A helical minibinder against an SMI1/KNR4 family protein

A surface that mixes exposed aromatic and aliphatic side chains with acidic groups and open loop backbone poses a chemical problem: a binder has to cover the nonpolar parts without leaving the polar ones short of partners. The site studied here was such a surface, on an SMI1/KNR4 family (SUKH-1) protein from Chitinophagaceae. Nothing here was measured; every structure and every effect on binding was computed.

Target sequence: MKSYLEKLAKNFTPSIPATHDGIAEAERHFNISFPTDYKEFLLFTNGLEGEVDDGYLVLWSAKELIELNTTYHVTEFIEQIIIFGSDGAEEAFAFDISGTQPSIVKLPFIGMGYIPNEKLADTFEAFLLQKI

Starting sequence of the 79-residue binder: MSEEESEKRRRRILIKYFNLMIDNLIKHLDDPGNQEYKEKYDQAFEELLGEGFKVDEFKEEFEEVAELVLAIKEAEKNQ

Backbone model:
Amino acid sequence: MKSYLEKLAKNFTPSIPATHDGIAEAERHFNISFPTDYKEFLLFTNGLEGEVDDGYLVLWSAKELIELNTTYHVTEFIEQIIIFGSDGAEEAFAFDISGTQPSIVKLPFIGMGYIPNEKLADTFEAFLLQKI
Amino acid sequence: MSEEESEKRRRRILIKYFNLMIDNLIKHLDDPGNQEYKEKYDQAFEELLGEGFKVDEFKEEFEEVAELVLAIKEAEKNQ
């Protein structure tokens, strides 16, 4: 088990893992290949939610990934962004897929596309370690 | 459905319609001769009210939308 997932398990009880088919469906929906570390996370726990040292963390399940990016109409407001979670309040966490490798950004739910994104990390693992 | 899940769903509806309102209000201010943007703004607002959101209960959120639009327009002037 990867070391960052071991640290995660100390802070959170894992839920039912995502299936490979569920992740593949999300990849097909967005027409991309998700980063390996993010897929490993979903296969360990299909999302999570709870308190962290510096606030609150919500990470969506593979099914919620499809449903909520659709519900928020993300592609109508901002290109090359896939939201995967939030701070439980005003801020979304997302993959920025504009480069050769997805990076992690923060953006507001209200005003998306008009307020500049803030880069948080180069990888999902690095982002997660910052939060836990 | 739990109360927590109901609150999450209502928050998502609010975000959706506020973003539609923001987008169309900005476009209206950029192109006042095109009535389509004002009509879409009004429709999004009416649909939000139809979901049971009352202006008095969400006054701060509606004021934040107006303030955000003004801030965005001011930033565009400074380019």

At the start, the binder's first helix made most of the contacts. Its Lys8 formed a salt bridge with target Glu49, Arg12 lay against target Leu68 and Tyr72, and Ile15 met target Tyr72, Phe109 and Ile110. Binder Asn19 hydrogen-bonded to the backbone of target Phe109 and Gly111, while binder Ile22, Asp23 and Ile26 gathered around target Tyr114. Each design was made from, and compared with, the best one so far, called the template.

Design 1, L20R/K73A, was predicted to be favorable for binding. In the first helix, binder Leu20 had touched only target Phe77. Arg20 kept that contact, hydrogen-bonded to target His73 and formed a salt bridge with target Glu76. A long side chain with a charged tip plausibly suited an aromatic ring bordered by polar groups. Binder position 73, in the third helix, had no lasting contact as either residue, though its share of the gain was not isolated. This design became the template.

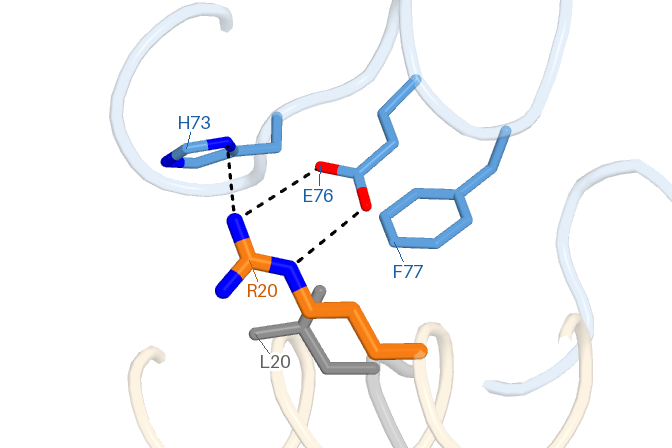
L20R beside target His73, Glu76 and Phe77, with the old side chain in gray, the new one in orange and the target residues in blue. The close-ups each come from a single predicted structure, whose polar contacts are dashed; the discussion ignores those that don't recur across predictions.

For design 2, F18G/I26V/E76K, the prediction was that binding deteriorated. Binder Phe18 had rested on target Ile110, a contact glycine could not keep, and glycine also tends to destabilize helices. Val26 still reached target Tyr114, and binder position 76 stayed off the interface. Binder Arg20 also lost its hydrogen bond to target His73.

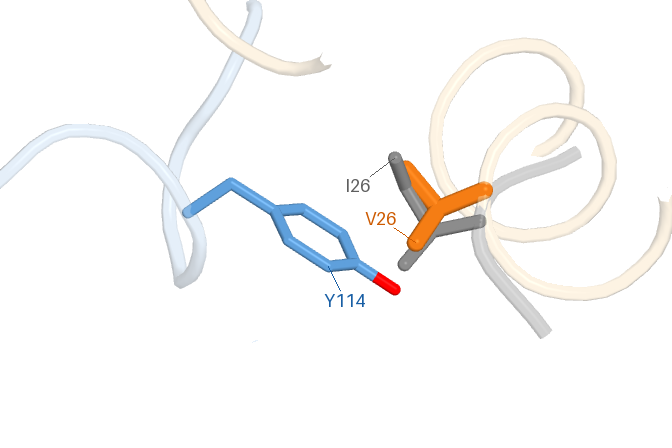
I26V next to target Tyr114.

Design 3, the N19H/R20Q/V65A variant, lost a great deal of predicted affinity. Binder His19 touched more of the target loop than asparagine had, but its backbone hydrogen bonds moved from target Phe109 and Gly111 to Gly111 and Met112. Neutral Gln20 gave up the salt bridge and only grazed target His73 and Phe77. In the third helix, Ala65 scarcely reached target Ile110, which valine had covered. The extra contacts at position 19 apparently did not make up for the losses.

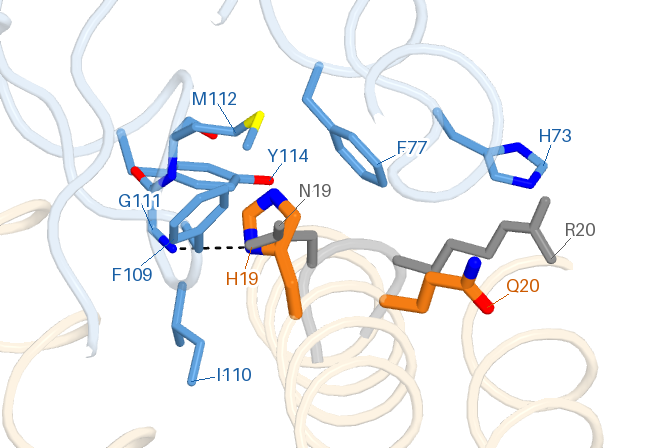
N19H and R20Q with target His73, Phe77, Phe109 through Met112, and Tyr114.

Design 4, R11W/N19K/V69W, was expected to bind far more weakly than the template. No reliable placement on the target emerged, so the new contacts were unknown. Binder Arg11 had only brushed target Ile110, but lysine could not reproduce the compact amide of Asn19, and tryptophan may have been too bulky where binder Val69 met target Tyr114 and Ile115.

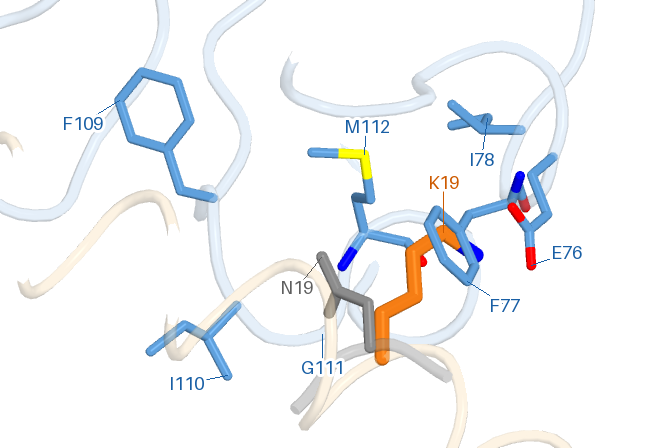
N19K, laid onto the template's pose, near target Phe77 and Phe109 through Met112.

Design 5, I26V/E76K, came out strongly unfavorable in the prediction. Binder Val26 again touched target Tyr114, and binder Lys76 touched nothing steadily. Elsewhere, binder Asp23 left target Phe77 and binder Val65 left target Ile110. The contacts did not explain why this pair fared worse than design 2, which also carried F18G.

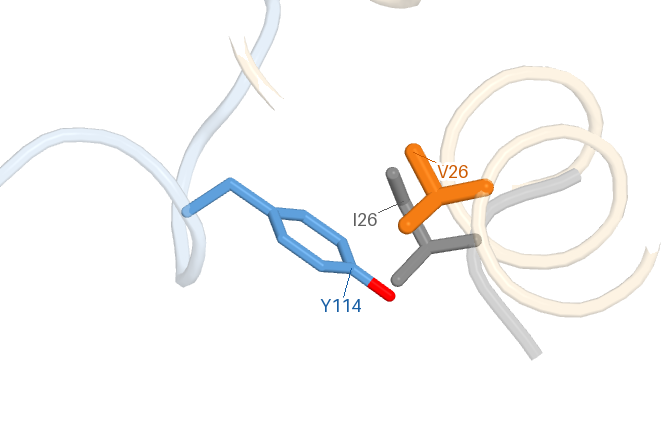
I26V and target Tyr114.

With design 6, I22T/V65L, modelled binding deteriorated. Binder Ile22 had lain against target Tyr114, whereas the smaller, more polar threonine only skimmed target Ile110. Leu65, although larger than valine, lost the contact with target Ile110. This suggested that shape mattered as well as hydrophobicity along the loop.

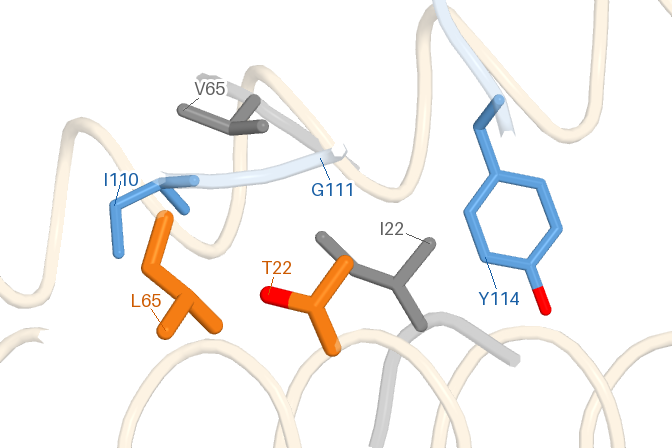
I22T and V65L near target Ile110, Gly111 and Tyr114.

Design 7, the I26V/F62K variant, suffered a large loss of computed affinity. Binder Val26 stayed on target Tyr114, and position 62 in the third helix had no steady target contact before or after. Yet binder Phe18 parted from target Ile110, and binder Asp23 no longer lay against target Tyr114. Replacing a phenylalanine with a charged residue may have disturbed the binder's own packing.

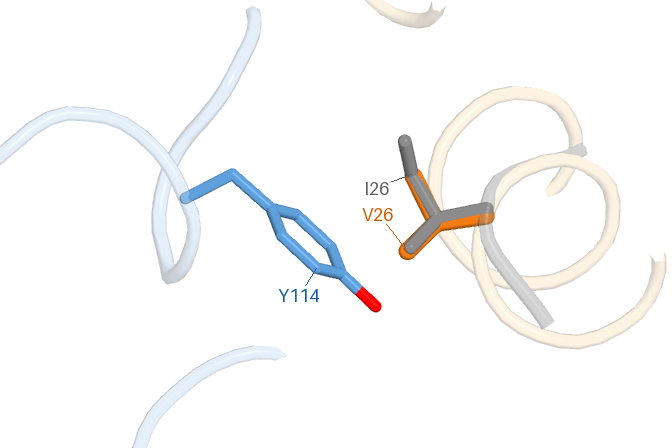
I26V shown against target Tyr114.

One would have expected design 8, I15V/F18Y/I22M, to bind much more weakly than the template. Binder Val15 kept target Tyr72, Phe109 and Ile110 as neighbors, though with one carbon fewer to fill the space between them, and binder Tyr18 remained on target Ile110. Flexible Met22 lost target Tyr114 and made only glancing contact with the loop. These conservative changes may together have loosened the nonpolar fit.

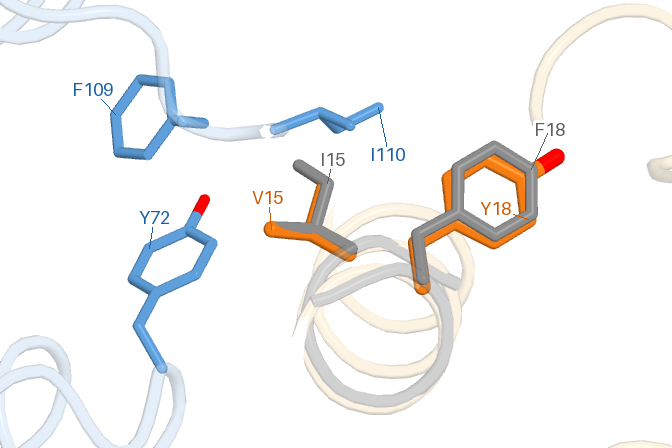
I15V and F18Y with target Tyr72, Phe109 and Ile110.

Design 9, E61D/I72E, was computed to be unfavorable. Shortening binder Glu61 removed its close approach to the like charge of target Glu90, which might have been expected to help. However, binder Ile72 had covered target Ile115 and Pro116, and glutamate kept only Pro116. A carboxylate on this nonpolar patch probably cost more than the relieved repulsion returned.

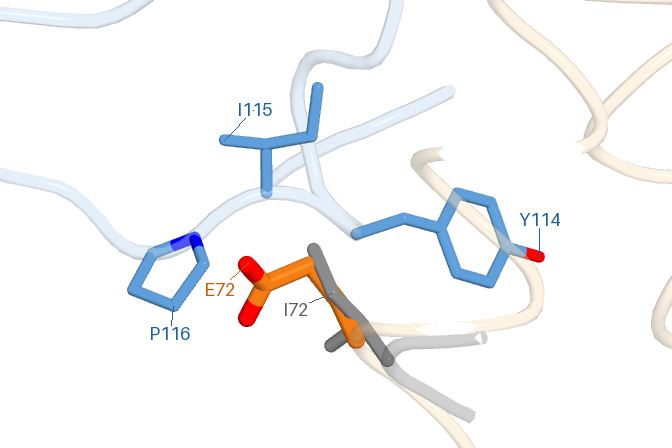
I72E beside target Tyr114, Ile115 and Pro116.

For design 10, I15Q/D23E/E61A, predicted binding deteriorated sharply. Binder Gln15 kept the same neighbors but put a polar amide among target Tyr72, Phe109 and Ile110. The longer Glu23 lost aspartate's hydrogen bond to target Tyr114 and its contact with target Phe77, and brought its charge near target Glu76. Ala61 removed the repulsion with target Glu90, again without rescuing the design.

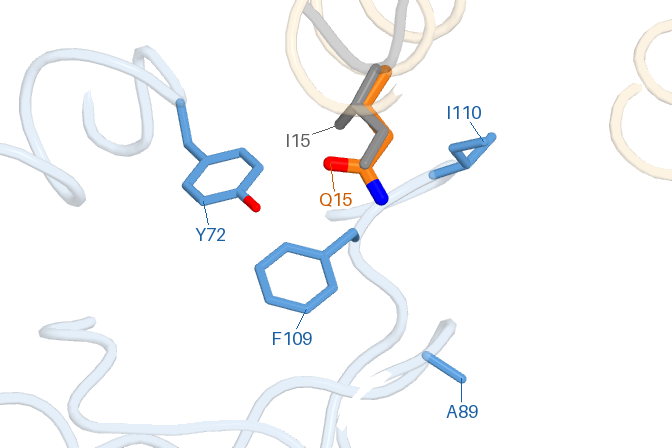
I15Q among target Tyr72, Ala89, Phe109 and Ile110.

Design 11, the N19H/I22M/D23E variant, lost much of its predicted affinity. The model could not settle on a bound arrangement, leaving no new contacts to read. In the template, these binder residues had hydrogen-bonded to the target loop backbone and held target Phe77 and Tyr114, so changing them together probably unsettled the middle of the interface.

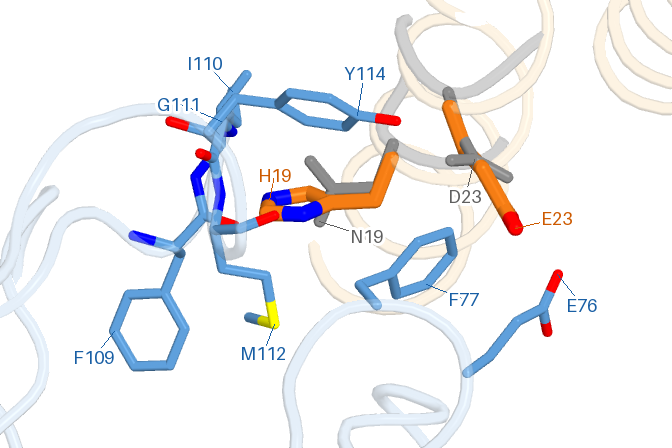
N19H and D23E, laid onto the template's pose, near target Glu76, Phe77, Phe109 through Met112, and Tyr114.

Design 12, F18S/V65I, was expected to bind more weakly than the template. Both new binder residues still touched target Ile110, but serine offered it little nonpolar surface. Binder Arg20 also lost its hydrogen bond to target His73, and binder Asp23 no longer lay against target Tyr114. The effect of the larger Ile65 could not be separated from that of Ser18.

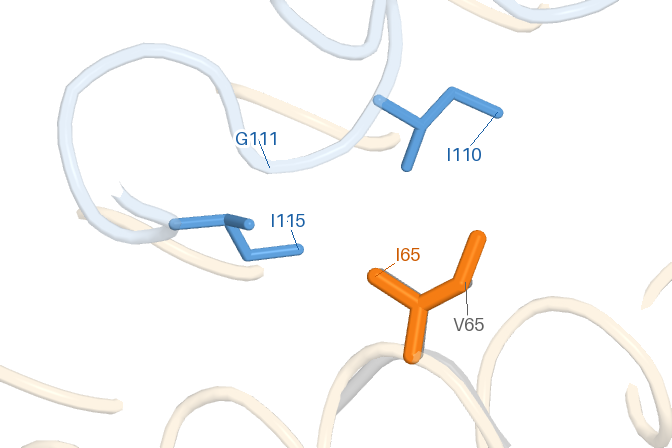
V65I next to target Ile110, Gly111 and Ile115.

Design 13, E3K/F18L/R20Y, was favorable in the prediction. Binder Tyr20 gave up the salt bridge but hydrogen-bonded to both target His73 and Glu76, while lying against both and against target Phe77. A ring with a hydroxyl seemed well matched to this partly aromatic, partly polar patch. Binder Leu18 kept the contact with target Ile110, which binder Glu61 now also reached, and position 3 stayed clear of the target. No single mutation could be credited, and all were carried forward in the new template.

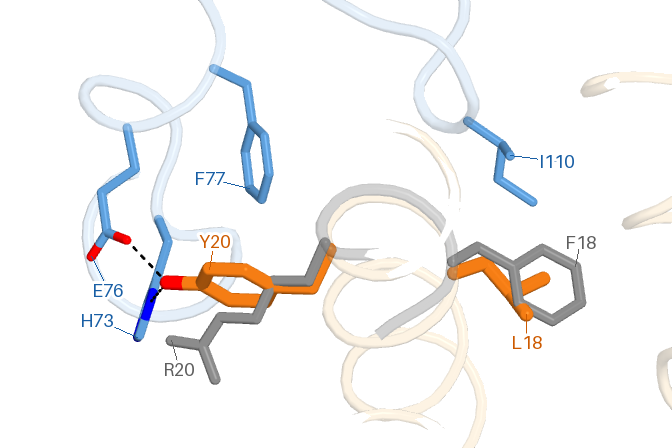
R20Y and F18L with target His73, Glu76, Phe77 and Ile110.

With design 14, K8L/R12Y/I26Y, computed binding deteriorated severely. No trustworthy complex was obtained. Leucine could not replace the salt bridge from binder Lys8 to target Glu49. Rigid tyrosines may also have fitted poorly where binder Arg12 had stretched across target Leu68, Thr71 and Tyr72, and where binder Ile26 had met target Tyr114.

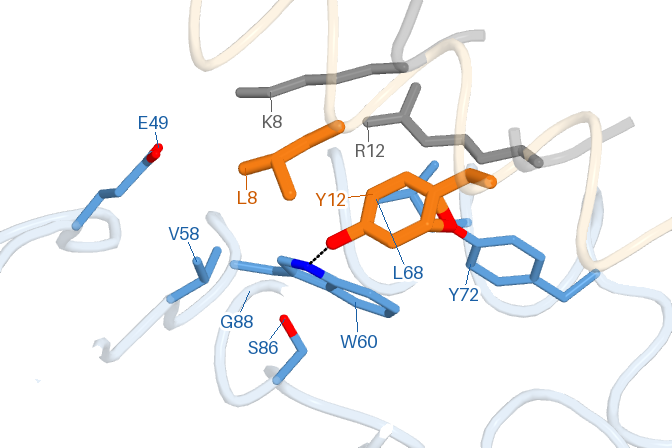
R12Y and K8L near target Glu49, Trp60, Leu68 and Tyr72.

Design 15, the I15M/V65P/L68E variant, showed a steep drop in predicted affinity. Each mutated binder residue kept its partners, so the contacts alone explained little. Methionine may have filled the space at position 15 less snugly, proline probably strained the third helix, and binder Glu68 placed a charge against nonpolar target Ile115.

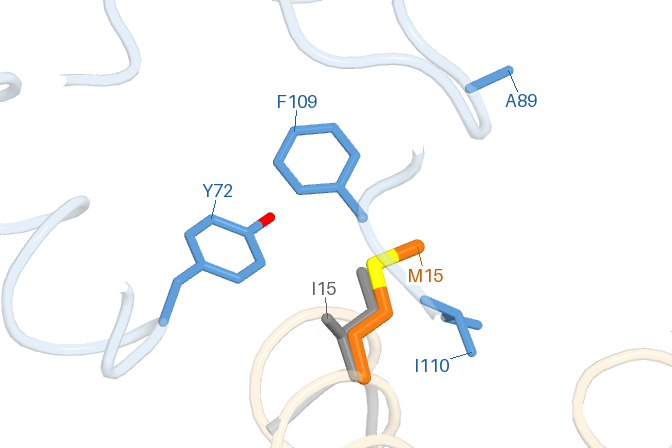
I15M among target Tyr72, Ala89, Phe109 and Ile110.

One would have expected design 16, Y20R/I26V, to bind more weakly than the template. Binder Arg20 restored the salt bridge to target Glu76 but no longer lay against target His73, although it still hydrogen-bonded to it. Binder Val26 remained on target Tyr114. The result was consistent with a preference for tyrosine at position 20, but I26V had appeared only in losing designs and could have been responsible.

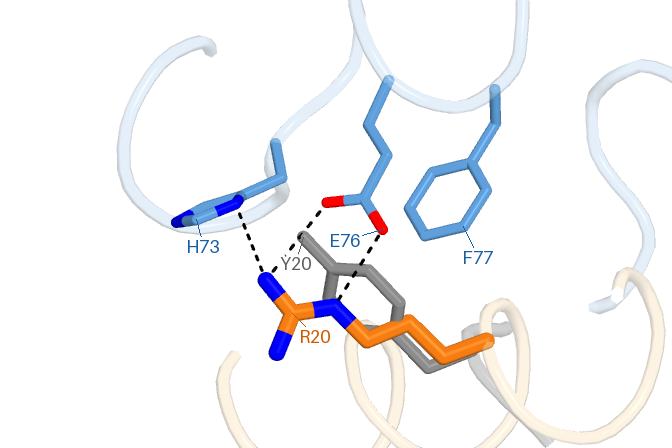
Y20R beside target His73, Glu76 and Phe77.

Design 13 was the best overall. It differed from the start by E3K/F18L/L20Y/K73A and was predicted to bind far better, with a confidently modelled interface.

Final sequence: MSKEESEKRRRRILIKYLNYMIDNLIKHLDDPGNQEYKEKYDQAFEELLGEGFKVDEFKEEFEEVAELVLAIAEAEKNQ

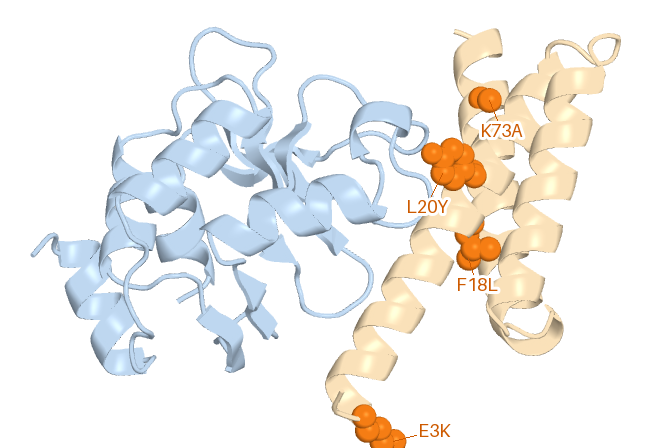
The whole final complex, with the target in pale blue, the binder in pale orange and the side chains that differ from the start as orange spheres.

Because mutations always came in groups, the preferences at single positions remained inferences. The predictions favored a binder whose first helix carried the interface, with isoleucine at 15 among target Tyr72, Phe109 and Ile110, and the small amide of Asn19 facing the target loop backbone. At binder position 20 they favored a large side chain able to cover target Phe77 and hydrogen-bond to His73 and Glu76, with tyrosine in the best design. Around target Tyr114 they favored binder Ile22, the short Asp23 and Ile26. Target Ile110 and Ile115 were best served by nonpolar binder residues: Leu18 together with Val65, Leu68, Val69 and Ile72 of the third helix. Binder Lys8 and Arg12 held the other end of the site, at target Glu49 and Tyr72.

The predictions argued against replacing binder Ile15 or Asn19, lengthening Asp23, shrinking positions 18, 22 or 26 to very small or shorter side chains, putting acids against target Ile115, and placing glycine or proline within the helices. Removing the like-charge approach to target Glu90 was not enough to offset mutations that disturbed those contacts.